# A nanobody against a TfoX family protein: side chains at the interface

## The two chains and the site

The target is a TfoX family protein from Gammaproteobacteria, and the sequence shown may be one domain of it. The binder is a nanobody, a single antibody domain that makes most of its contacts through three loops, CDR1, CDR2 and CDR3. Residues are numbered sequentially along each chain as shown, not by an antibody scheme.

Target: MQQAGDVSARAMFGGYGLYFHDLQHGKIMFALVANDILYFKTDSGNRPDFERRDLPAFSYRNKDKTYNMSYHRAPEEVFDDPDEMQQWVNSALGAALRAKKTGRRDQQ

Starting binder: QVQLVESGGGLVQPGGSLRLSCAASGFILLFAGIGWYRQAPGKQRELVARFRTRRKPTYADSVKGRFTISGDNAKNTVYLQMNSLKPEDTAVYYCNAAVYSFSGPITRVDYWGQGTQVTVSS

The two are predicted to dock like this:
């Protein structure tokens, strides 16, 4: 696992996932990069912000089916402005934390 | 750590062409952009061409229409094709990569290559 500051990367889906390392909640996947496109984690809380901008969900094909995941393409502005990157990363972390708290327990 | 290695400089006559390459190595979590700067003797370093993620390339006015920046993701390499070269293009050309840092607040960090000399002289 590669790590740069508070974020690390792990290979997946023909690309890599980005994980934030939080002292209280551990390792949290908040984004993925596939085919050189950055996607942020979404849930019902933040998805409208993405849909309003027509930012498509990440999808992949397995055999003859298409699978959509709860990750949406990042707006291009994040690559122009680190403050925009921070705000959208924070939105993705919020969605990822909510999924962790309501979904599954981590192994101890 | 990120390393950038430029190549392709040299001596060329006016009107000639050169192709510069910038190979990136090391761990890069997320790119913000990569490009070329140049510095002529007695002058400040200036932007020549910049390839920003998901944006069209930008060019200095003095090179527009003559220079083209491009990339080869398979080789982690960015190129600068320089056509119709003029004596005013004589400079050391530097590759620059901007990458995101996630240590604390998100920032962009610049990495620079050592430079490659381009000399346009008859």
């Amino acid at each position: 696992m590669q790590q740069a500051g508070d974020v690390s990367a792990r290979a997946m889906f023909g690309g890599y996932g980005l994980y934030f390392h939080d002292l209280q909640h551990g390792k949290i996947m908040f984004a993925l990069v596939a085919n050189d496109i950055l996607y942020f984690k979404t849930d019902s809380g933040n998805r409208p912000d993405f849909e309003r901008r027509d930012l498509p969900a990440f999808s992949y094909r397995n055999k003859d089916k298409t699978y959509n995941m709860s990750y949406h393409r990042a707006p291009e502005e994040v690559f122009d402005d680190p403050d925009e990157m921070q705000q959208w990363v924070n939105s993705a972390l919020g969605a990822a934390l909510r999924a962790k708290k309501t979904g599954r327990r981590d192994q101890q | 750590q990120v390393q950038l290695v430029e190549s392709g400089g040299g001596l060329v006559q006016p009107g000639g062409s050169l192709r510069l390459s910038c190979a990136a190595s090391g761990f890069i979590l997320l790119f913000a952009g990569i490009g070329w700067y140049r510095q002529a003797p007695g002058k400040q370093r200036e932007l020549v061409a910049r390839f920003r993620t998901r944006r069209k390339p930008t060019y200095a006015d003095s090179v527009k229409g003559r220079f083209t920046i491009s990339g080869d993701n398979a080789k982690n390499t960015v190129y600068l094709q320089m056509n119709s070269l003029k004596p005013e293009d004589t400079a050391v050309y530097y590759c620059n990569a901007a990458v995101y840092s996630f240590s604390g607040p998100i920032t962009r960090v610049d990495y620079w290559g050592q430079g490659t000399q381009v000399t346009v002289s008859s």

All structures and outcomes described here are computed; none is measured by experiment.

The site on the target combines a helical face with neighbouring strands. The helical part offers nonpolar side chains (Val78, Phe79, Pro82, Met85, Val89) beside the acidic Glu76 and Asp80. The strands add Val7, Ala9, Tyr16, Leu18, Val33, Ile37 and Leu38, with a basic residue, Arg73, nearby. In the starting model, binder Leu29 and Leu30 of CDR1 lie on nonpolar target residues. Arg52 and Arg55 of CDR2 form salt bridges with the acidic pair, and Tyr100, Phe102, Ile106 and Arg108 of CDR3 cover the helical face and Val7.

Each mutant below is built on the best design so far and compared with it.

## CDR2 beside Arg73, and the hydrophobic contacts of CDR1 and CDR3

The Arg54Val mutant is predicted to bind about as strongly as the starting design, so the start remains the best design so far. Binder Arg54, in CDR2, sits close to target Arg73, where two positive charges repel. Val54 instead packs on target Glu76 and Phe79, and neighbouring Arg55 also comes to rest on Glu76. A plausible reading is that relief from the like charge is offset by the loss of a long, charged side chain near an acidic residue.

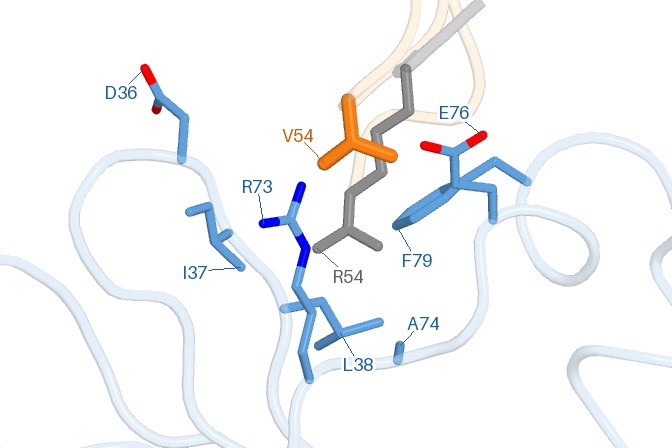
Close-up of Arg54Val, with the old side chain in gray, the new one in orange and target residues, including Arg73, Glu76 and Phe79, in blue. Only one of the repeated predictions is pictured each time, with dashes for its possible hydrogen bonds; the discussion ignores those that don't recur across predictions.

Swapping in Leu29Val and Phe102Ser together is predicted to leave the binder a much weaker binder of the target, and neither swap is kept. Leu29, in CDR1, packs on target Val7, Ala9 and Leu18, while its backbone hydrogen-bonds to Tyr16. Phe102, in CDR3, also packs on Val7. The mutant has no reliably modelled pose, so its new contacts can't be read. Small, polar Ser is probably a poor replacement for Phe against Val7, but the pair doesn't show which swap does the harm.

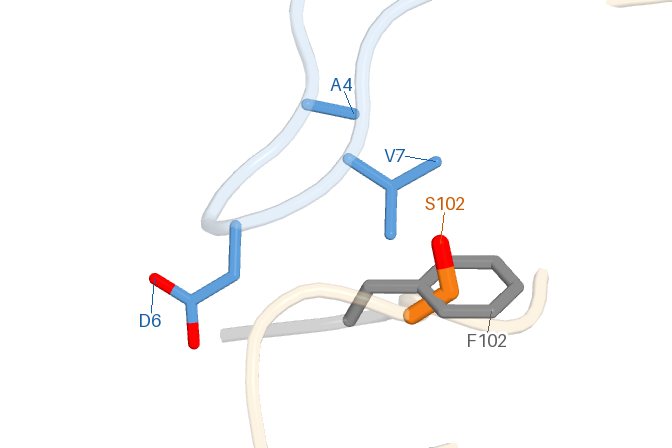
Close-up of Phe102Ser, with the mutant laid onto the earlier design's pose, near target Ala4, Asp6 and Val7.

Leu30Thr with Tyr100Ala seems to diminish predicted affinity by a wide margin, and the start stays in place. Leu30, in CDR1, packs on target Met85. The side chain of Tyr100, in CDR3, hydrogen-bonds to the backbone of Val78 and Phe79 and packs on Phe79, Pro82 and Met85. Again the model gives no dependable pose for the mutant. Ala is probably too small to cover the surface that Tyr covers, though the Thr swap may contribute too.

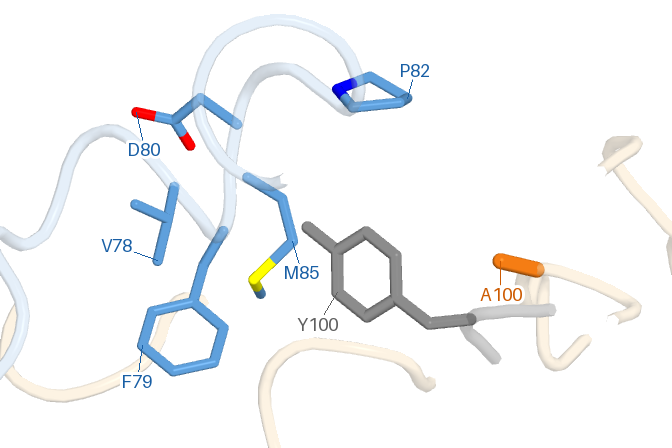
Close-up of Tyr100Ala, with the mutant laid onto the earlier design's pose, near target Val78, Phe79, Asp80, Pro82 and Met85.

There is reason to expect that Leu30Val makes binding to the target stronger; the predicted gain is plain, and Val30 is carried forward. The side chain at position 30 moves from target Met85 to Val33. Nearby, Ile28 now packs on Ser8, Ala9 and Leu18, while Leu29 gives up Val7 and its backbone hydrogen bond to Tyr16. The contacts are exchanged rather than simply added, so they explain the gain only in part. A compact nonpolar side chain may fit better beside Val33.

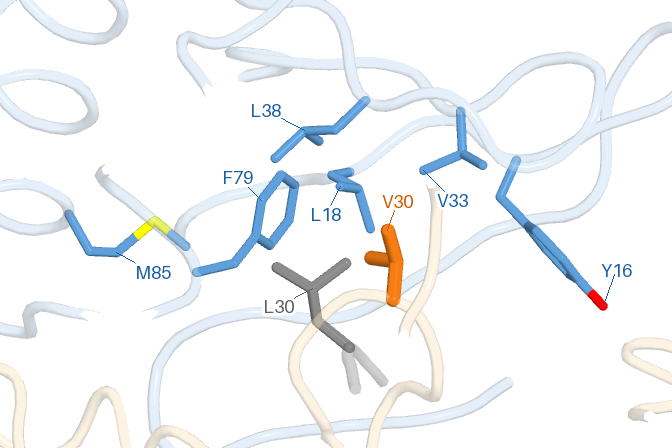
Close-up of Leu30Val, near target Tyr16, Leu18, Val33, Leu38, Phe79 and Met85.

Of the two, the best design so far and the mutant with Arg52Lys and Arg54His, the predicted better binder is the best design so far, by a plain margin. Both arginines therefore stay. Lys52 keeps the salt bridge with target Asp80. His54 still packs on Ile37 but loses Asp36, which Arg54 had touched. In CDR1, Leu29 recovers its contacts with Val7, Ala9 and Tyr16 as Ile28 leaves Ser8, Ala9 and Leu18. The shorter His may simply reach less of the target, but the two swaps are not separated.

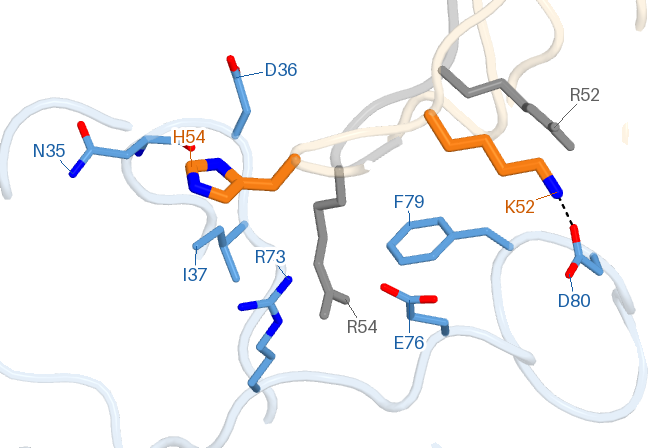
Close-up of Arg54His and Arg52Lys, near target Asp36, Ile37, Arg73, Glu76, Phe79 and Asp80.

## The start of CDR1 and the middle of CDR3

Gly26Asp with Phe27Ala is worth a look, because it is predicted to impair binding to the target severely; both original residues are retained. Neither does much at the interface directly: Gly26 lies at the edge of target Gln3, and Phe27 is only marginally in contact with Gln2 and Gln3. In the mutant, Asp26 has no lasting contact and Ala27 just reaches Tyr16. Further along, Ile28 loses Ser8 and Leu18, and Phe31 loses Met85, while Phe102 gains Met85. Losing the large Phe27 side chain may unsettle CDR1, but Asp26 could share the blame.

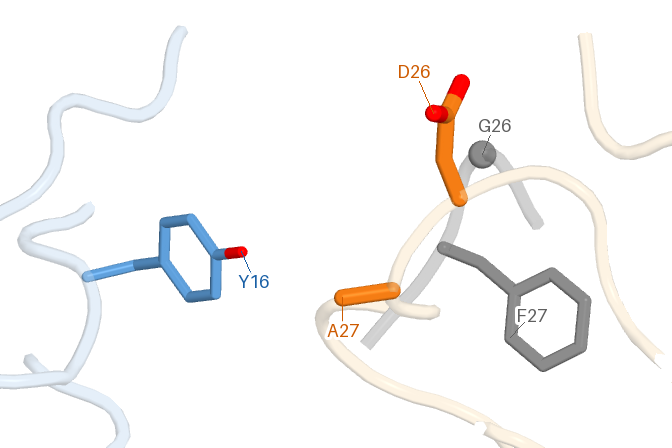
Close-up of Phe27Ala and Gly26Asp, with the old binder laid onto the new pose, near target Tyr16.

The Ser103Asn mutant is predicted to bind about as strongly as the best design so far, which keeps Ser103. This CDR3 residue grazes target Gly5 and Asp6, and Asn103 does the same. Both side chains are polar and both stay at the margin, which likely explains why the predicted effect is so small.

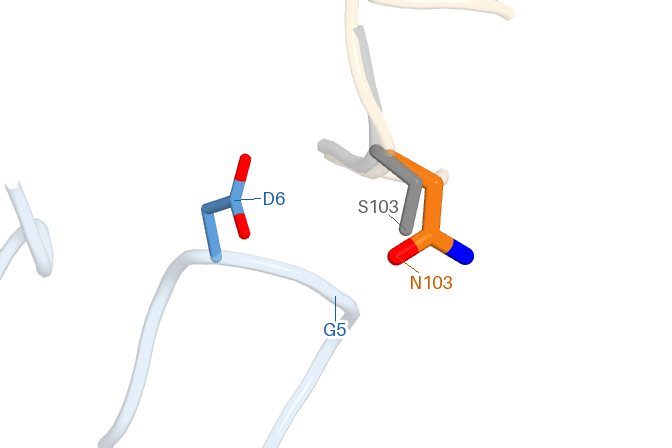
Close-up of Ser103Asn, near target Gly5 and Asp6.

Swapping in Tyr100Gly is predicted to leave the binder a far weaker binder of the target, so Tyr100 remains. By this stage its side chain hydrogen-bonds to the backbone of target Val78, Phe79 and Asp81, and packs on Val78, Phe79, Pro82 and Met85. Gly has no side chain to replace any of this, and the mutant's pose can't be modelled with confidence. As the only swap here, it ties the predicted loss to position 100, probably because the helical face is left uncovered.

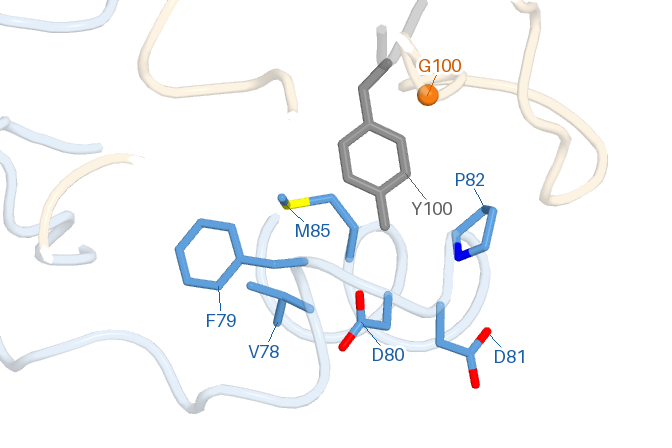
Close-up of Tyr100Gly, with the mutant laid onto the earlier design's pose, near target Val78, Phe79, Asp80, Asp81, Pro82 and Met85.

Thr53Lys seems to diminish predicted affinity, plainly though not drastically, and Thr53 is kept. Thr53, in CDR2, packs on target Asp36. Lys53 keeps that contact, adds a salt bridge with Asp36 and packs on Phe79. The whole pose shifts, however: Ile28 leaves Ser8, Ala9 and Leu18, while Leu29 regains its backbone hydrogen bond to Tyr16 and Val30 reaches Phe79. The contacts don't settle the matter; perhaps the new charge pair does not repay the rearrangement.

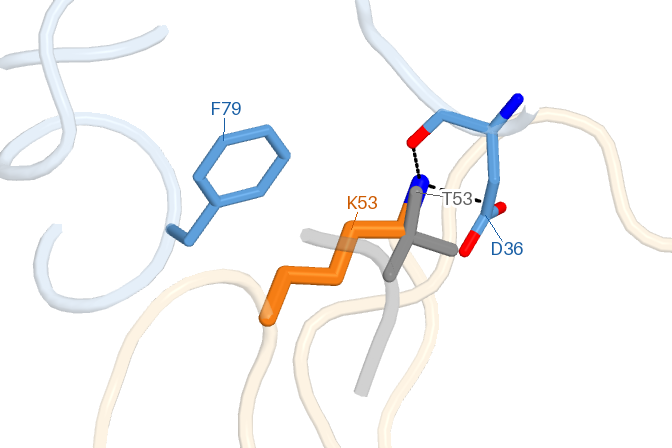
Close-up of Thr53Lys, near target Asp36 and Phe79.

There is reason to expect that Phe102Tyr with Ser103Val makes predicted binding to the target much weaker, and neither swap is carried forward. Phe102 packs on target Ala4 and Val7, and its backbone pairs with that of Asp6. Ser103 sits beside Gly5 and Asp6 with little contact. No trustworthy pose emerges for the mutant. Tyr adds a polar group where Phe meets nonpolar residues, which may be unwelcome, but Val103 cannot be ruled out as the cause.

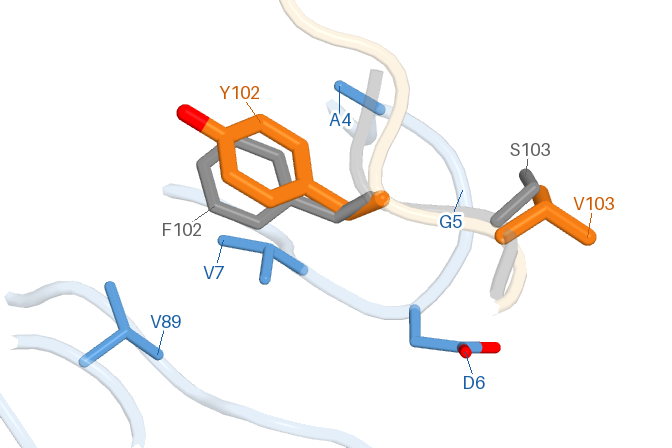
Close-up of Phe102Tyr and Ser103Val, near target Ala4, Gly5, Asp6, Val7 and Val89.

Of the two, the best design so far and the mutant with Phe27Ile and Ile106Met, the predicted better binder is the best design so far, by a wide margin. It goes on unchanged. Ile106, in CDR3, packs on target Met85, Gln86 and Val89, with a backbone hydrogen bond to Gln86. Met106 keeps that bond and most of the packing, trading Val89 for Pro82. Ile27 loses the slight contact Phe27 had with Gln2 and Gln3. These changes look too modest to explain so large a loss, and the pair leaves its source open.

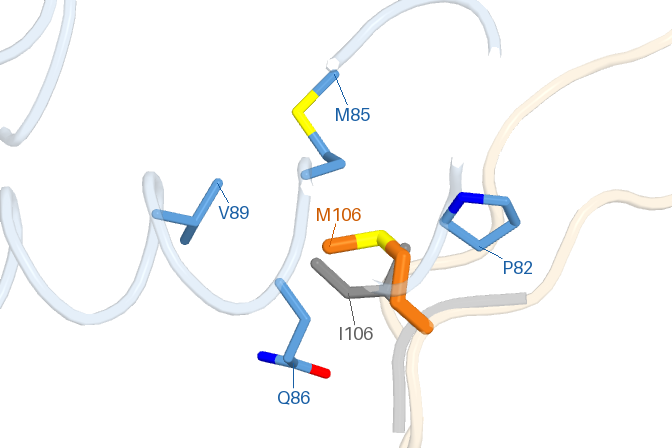
Close-up of Ile106Met, near target Pro82, Met85, Gln86 and Val89.

Phe27His is worth a look, because it is predicted to impair binding to the target on its own, by a plain margin; Phe27 stays. His27 has no steady contact with the target, and the pose shifts. Ile28 leaves Ser8, Ala9 and Leu18, whereas Leu29 gains Leu18 and a backbone hydrogen bond to Tyr16. Since Phe27 touches so little of the target, its value may lie in supporting the loop, a role that a more polar ring could fill less well.

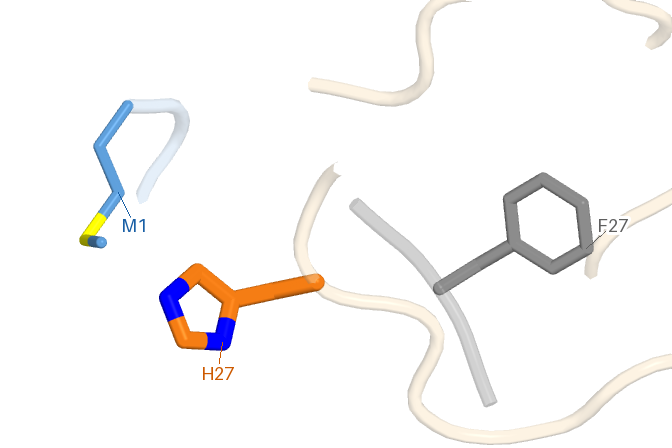
Close-up of Phe27His, with the old binder laid onto the new pose, near target Met1.

## CDR3 on the helical face, and the CDR2 arginines

The mutant with Tyr100Leu and Ile106Val is predicted to bind more strongly than the best design so far, by a plain margin, and both swaps are carried forward. Leu100 gives up every side-chain hydrogen bond of Tyr100 but still packs on target Phe79 and Pro82. Val106 packs on Pro82, Met85 and Gln86 and keeps its backbone bond to Gln86, without reaching Val89. In CDR1, Val30 gains Asp36 and Phe79 and Phe31 gains Phe79, while Ile28 loses Ser8, Ala9 and Leu18. Nonpolar bulk at position 100 may matter more than hydrogen bonding, though the two swaps are not tested apart.

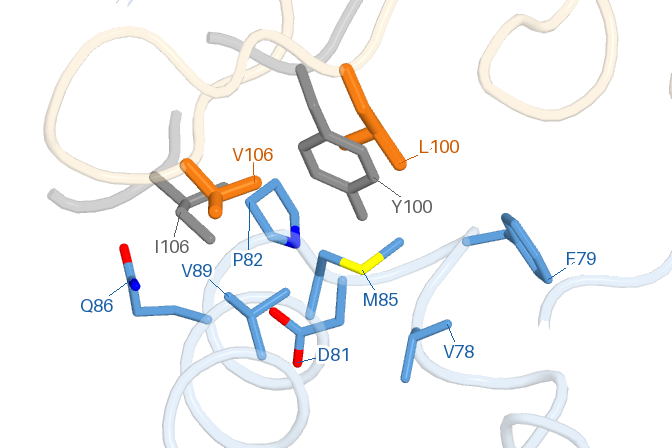
Close-up of Tyr100Leu and Ile106Val, near target Val78, Phe79, Asp81, Pro82, Met85, Gln86 and Val89.

Swapping in Arg54Ile is predicted to leave the binder a weaker binder of the target, plainly so, and Arg54 is kept. In the current model Arg54 packs on target Ile37 and forms a salt bridge with Glu76, despite the nearby Arg73. Ile54 packs on Asp36 and Phe79 instead. The pose shifts too: Ile28 moves from Tyr16 to Gln3, Val30 loses Asp36, Phe31 loses Phe79, and Arg55 gains packing on Glu76. The lost charge pairing with Glu76 is a likely contributor.

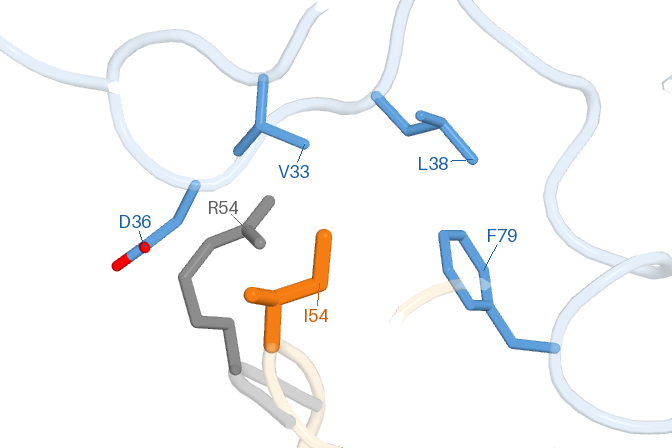
Close-up of Arg54Ile, with the old binder laid onto the new pose, near target Val33, Asp36, Leu38 and Phe79.

Arg108His seems to leave predicted affinity intact, and the best design so far retains Arg108. The Arg side chain, in CDR3, hydrogen-bonds to the backbone of target Phe79 and packs on Pro82. His108 loses the hydrogen bond but still packs on Pro82 and adds Asp80. That new contact may compensate for the lost bond.

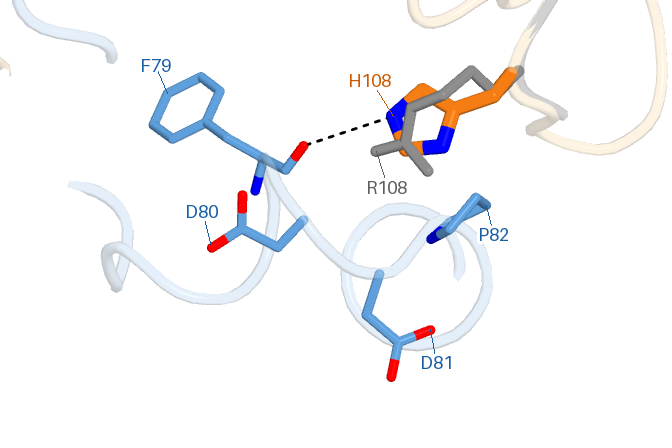
Close-up of Arg108His, near target Phe79, Asp80, Asp81 and Pro82.

There is reason to expect that Arg52Lys with Gly104Ser makes predicted binding to the target far weaker, so neither enters the design. Arg52 forms a salt bridge with target Asp80 and hydrogen-bonds to the backbone of Phe79; Lys52 keeps only the salt bridge, along with packing on Asp80. Gly104 skirts Asp6 and Gln86, while Ser104 skirts Ala4. Ile28 shifts from Tyr16 to Val7 and Ser8, Val30 loses Asp36, Phe31 loses Leu38, and Phe102 gains Val89. Lys has fewer hydrogen-bonding groups than Arg, which may matter here, but the contribution of Ser104 is unknown.

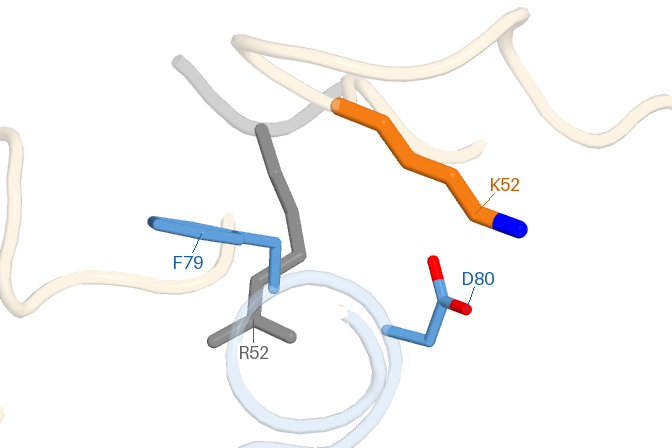
Close-up of Arg52Lys, with the old binder laid onto the new pose, near target Phe79 and Asp80.

Of the two, the best design so far and the mutant with Phe102Pro and Pro105Ile, the predicted better binder is the best design so far, by a wide margin. Phe102 and Pro105 stay. Phe102 now packs on both Val7 and Met85 of the target, and Pro105 lies at the edge of Gln86. The mutant's pose is too uncertain to read. Pro lacks the broad aromatic ring of Phe, a likely handicap, but Ile105 may add to the loss.

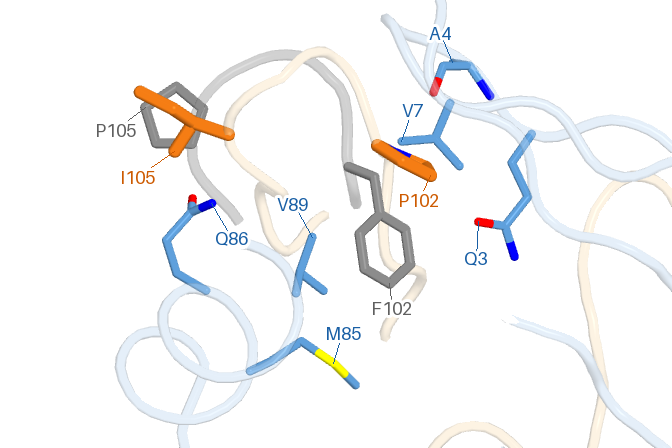
Close-up of Phe102Pro and Pro105Ile, with the mutant laid onto the earlier design's pose, near target Gln3, Ala4, Val7, Met85, Gln86 and Val89.

## The CDR1 tip, and the edges of CDR2 and CDR3

Ile28Met with Thr107Arg is worth a look, because it is predicted to improve binding to the target plainly; both swaps are carried forward. Ile28 packs on target Tyr16, and Met28 keeps that contact while adding Val33. At position 107, in CDR3, Thr and Arg alike have only a marginal contact with Pro82. Val30 loses Asp36. The longer, flexible Met side chain may account for the extra reach, but the gain belongs to the pair.

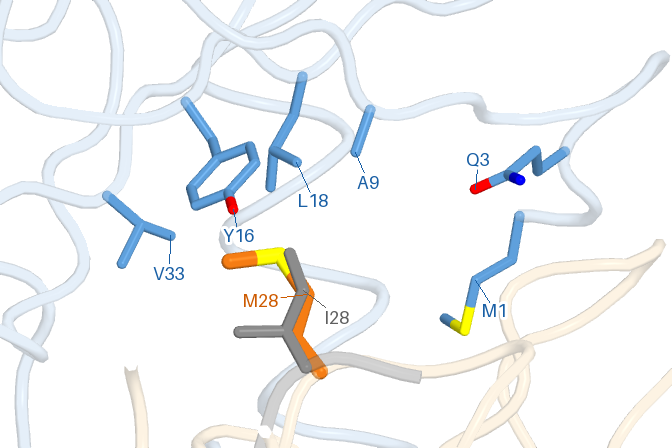
Close-up of Ile28Met, near target Met1, Gln3, Ala9, Tyr16, Leu18 and Val33.

The mutant with Arg55Tyr and Pro105Asp is predicted to bind far less strongly than the best design so far, which keeps Arg55 and Pro105. Arg55 forms salt bridges with both Glu76 and Asp80 of the target; Tyr55 packs on Glu76 and Phe79 instead. Asp105 stays near Gln86 but no longer reaches Gln3. Elsewhere, Arg52 gains Phe79 and Leu100 gains Met85, while Val30 loses Phe79, Phe31 loses Met85 and Arg108 loses its hydrogen bond to the backbone of Phe79. The loss of two salt bridges is a likely cause, with Asp105 a possible second.

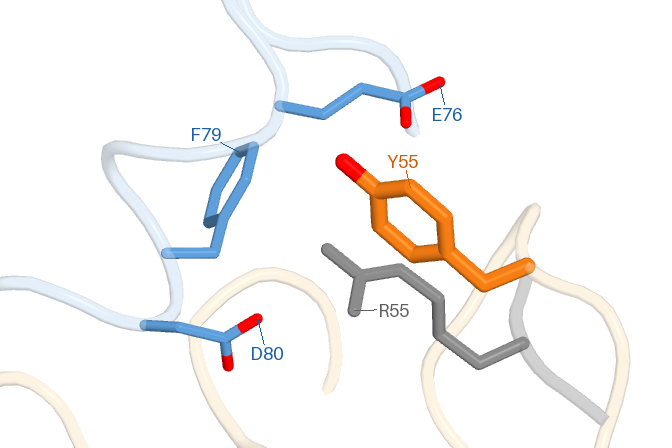
Close-up of Arg55Tyr, near target Glu76, Phe79 and Asp80.

## The best design overall

The best design overall is the one carrying Ile28Met, Leu30Val, Tyr100Leu, Ile106Val and Thr107Arg. Its predicted binding is far stronger than that of the start.

Final binder: QVQLVESGGGLVQPGGSLRLSCAASGFMLVFAGIGWYRQAPGKQRELVARFRTRRKPTYADSVKGRFTISGDNAKNTVYLQMNSLKPEDTAVYYCNAAVLSFSGPVRRVDYWGQGTQVTVSS

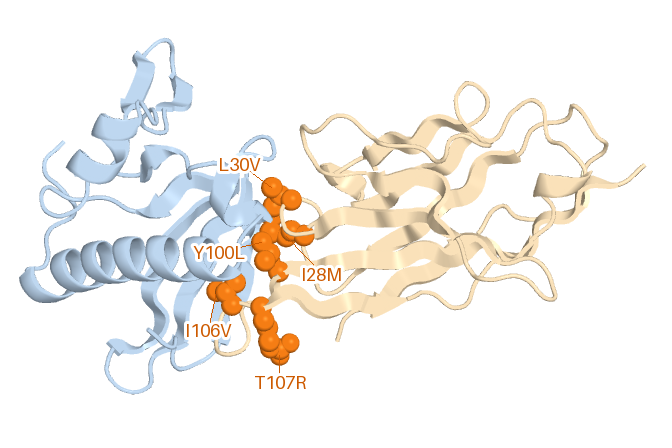
The whole final complex, with the target in pale blue, the binder in pale orange and the side chains that differ from the start as orange spheres.

## What this target wants from a binder

The predictions favor a nonpolar core flanked by positive charge. In CDR1, position 30 suits a compact nonpolar side chain: Val improves on Leu, while Thr fails in company with another swap. Met28, lying on target Tyr16 and Val33, is part of a favorable pair. Phe27 is best left alone, since His alone weakens predicted binding and both Ala and Ile appear in much weaker pairs. Phe31 is never varied, but in the final model it spans Leu18, Val33, Leu38, Phe79 and Met85.

In CDR2, Arg52 and Arg55 face the acidic Glu76 and Asp80, and the predictions favor keeping both, although every swap at either position comes with another. Arg54 is more conditional: Val is neutral in the starting design, but Ile is harmful once Arg54 pairs with Glu76. Extra positive charge is not automatically useful, as Thr53Lys shows.

In CDR3, position 100 needs nonpolar bulk over target Phe79 and Pro82. Leu serves there within a favorable pair, Gly is very damaging alone, and Ala appears in a failed pair. Phe102 is best kept against Val7 and Met85; Ser, Tyr and Pro all appear in much weaker mutants, though never alone. Position 106 accepts Val in a favorable pair, with its backbone bond to Gln86 intact, while Met there remains in doubt. Positions 103 and 108 look tolerant of Asn and His respectively, while Val103 is unresolved. The main things to avoid are stripping side chains from the helical face, and trading the arginines that meet its acidic residues for uncharged ones.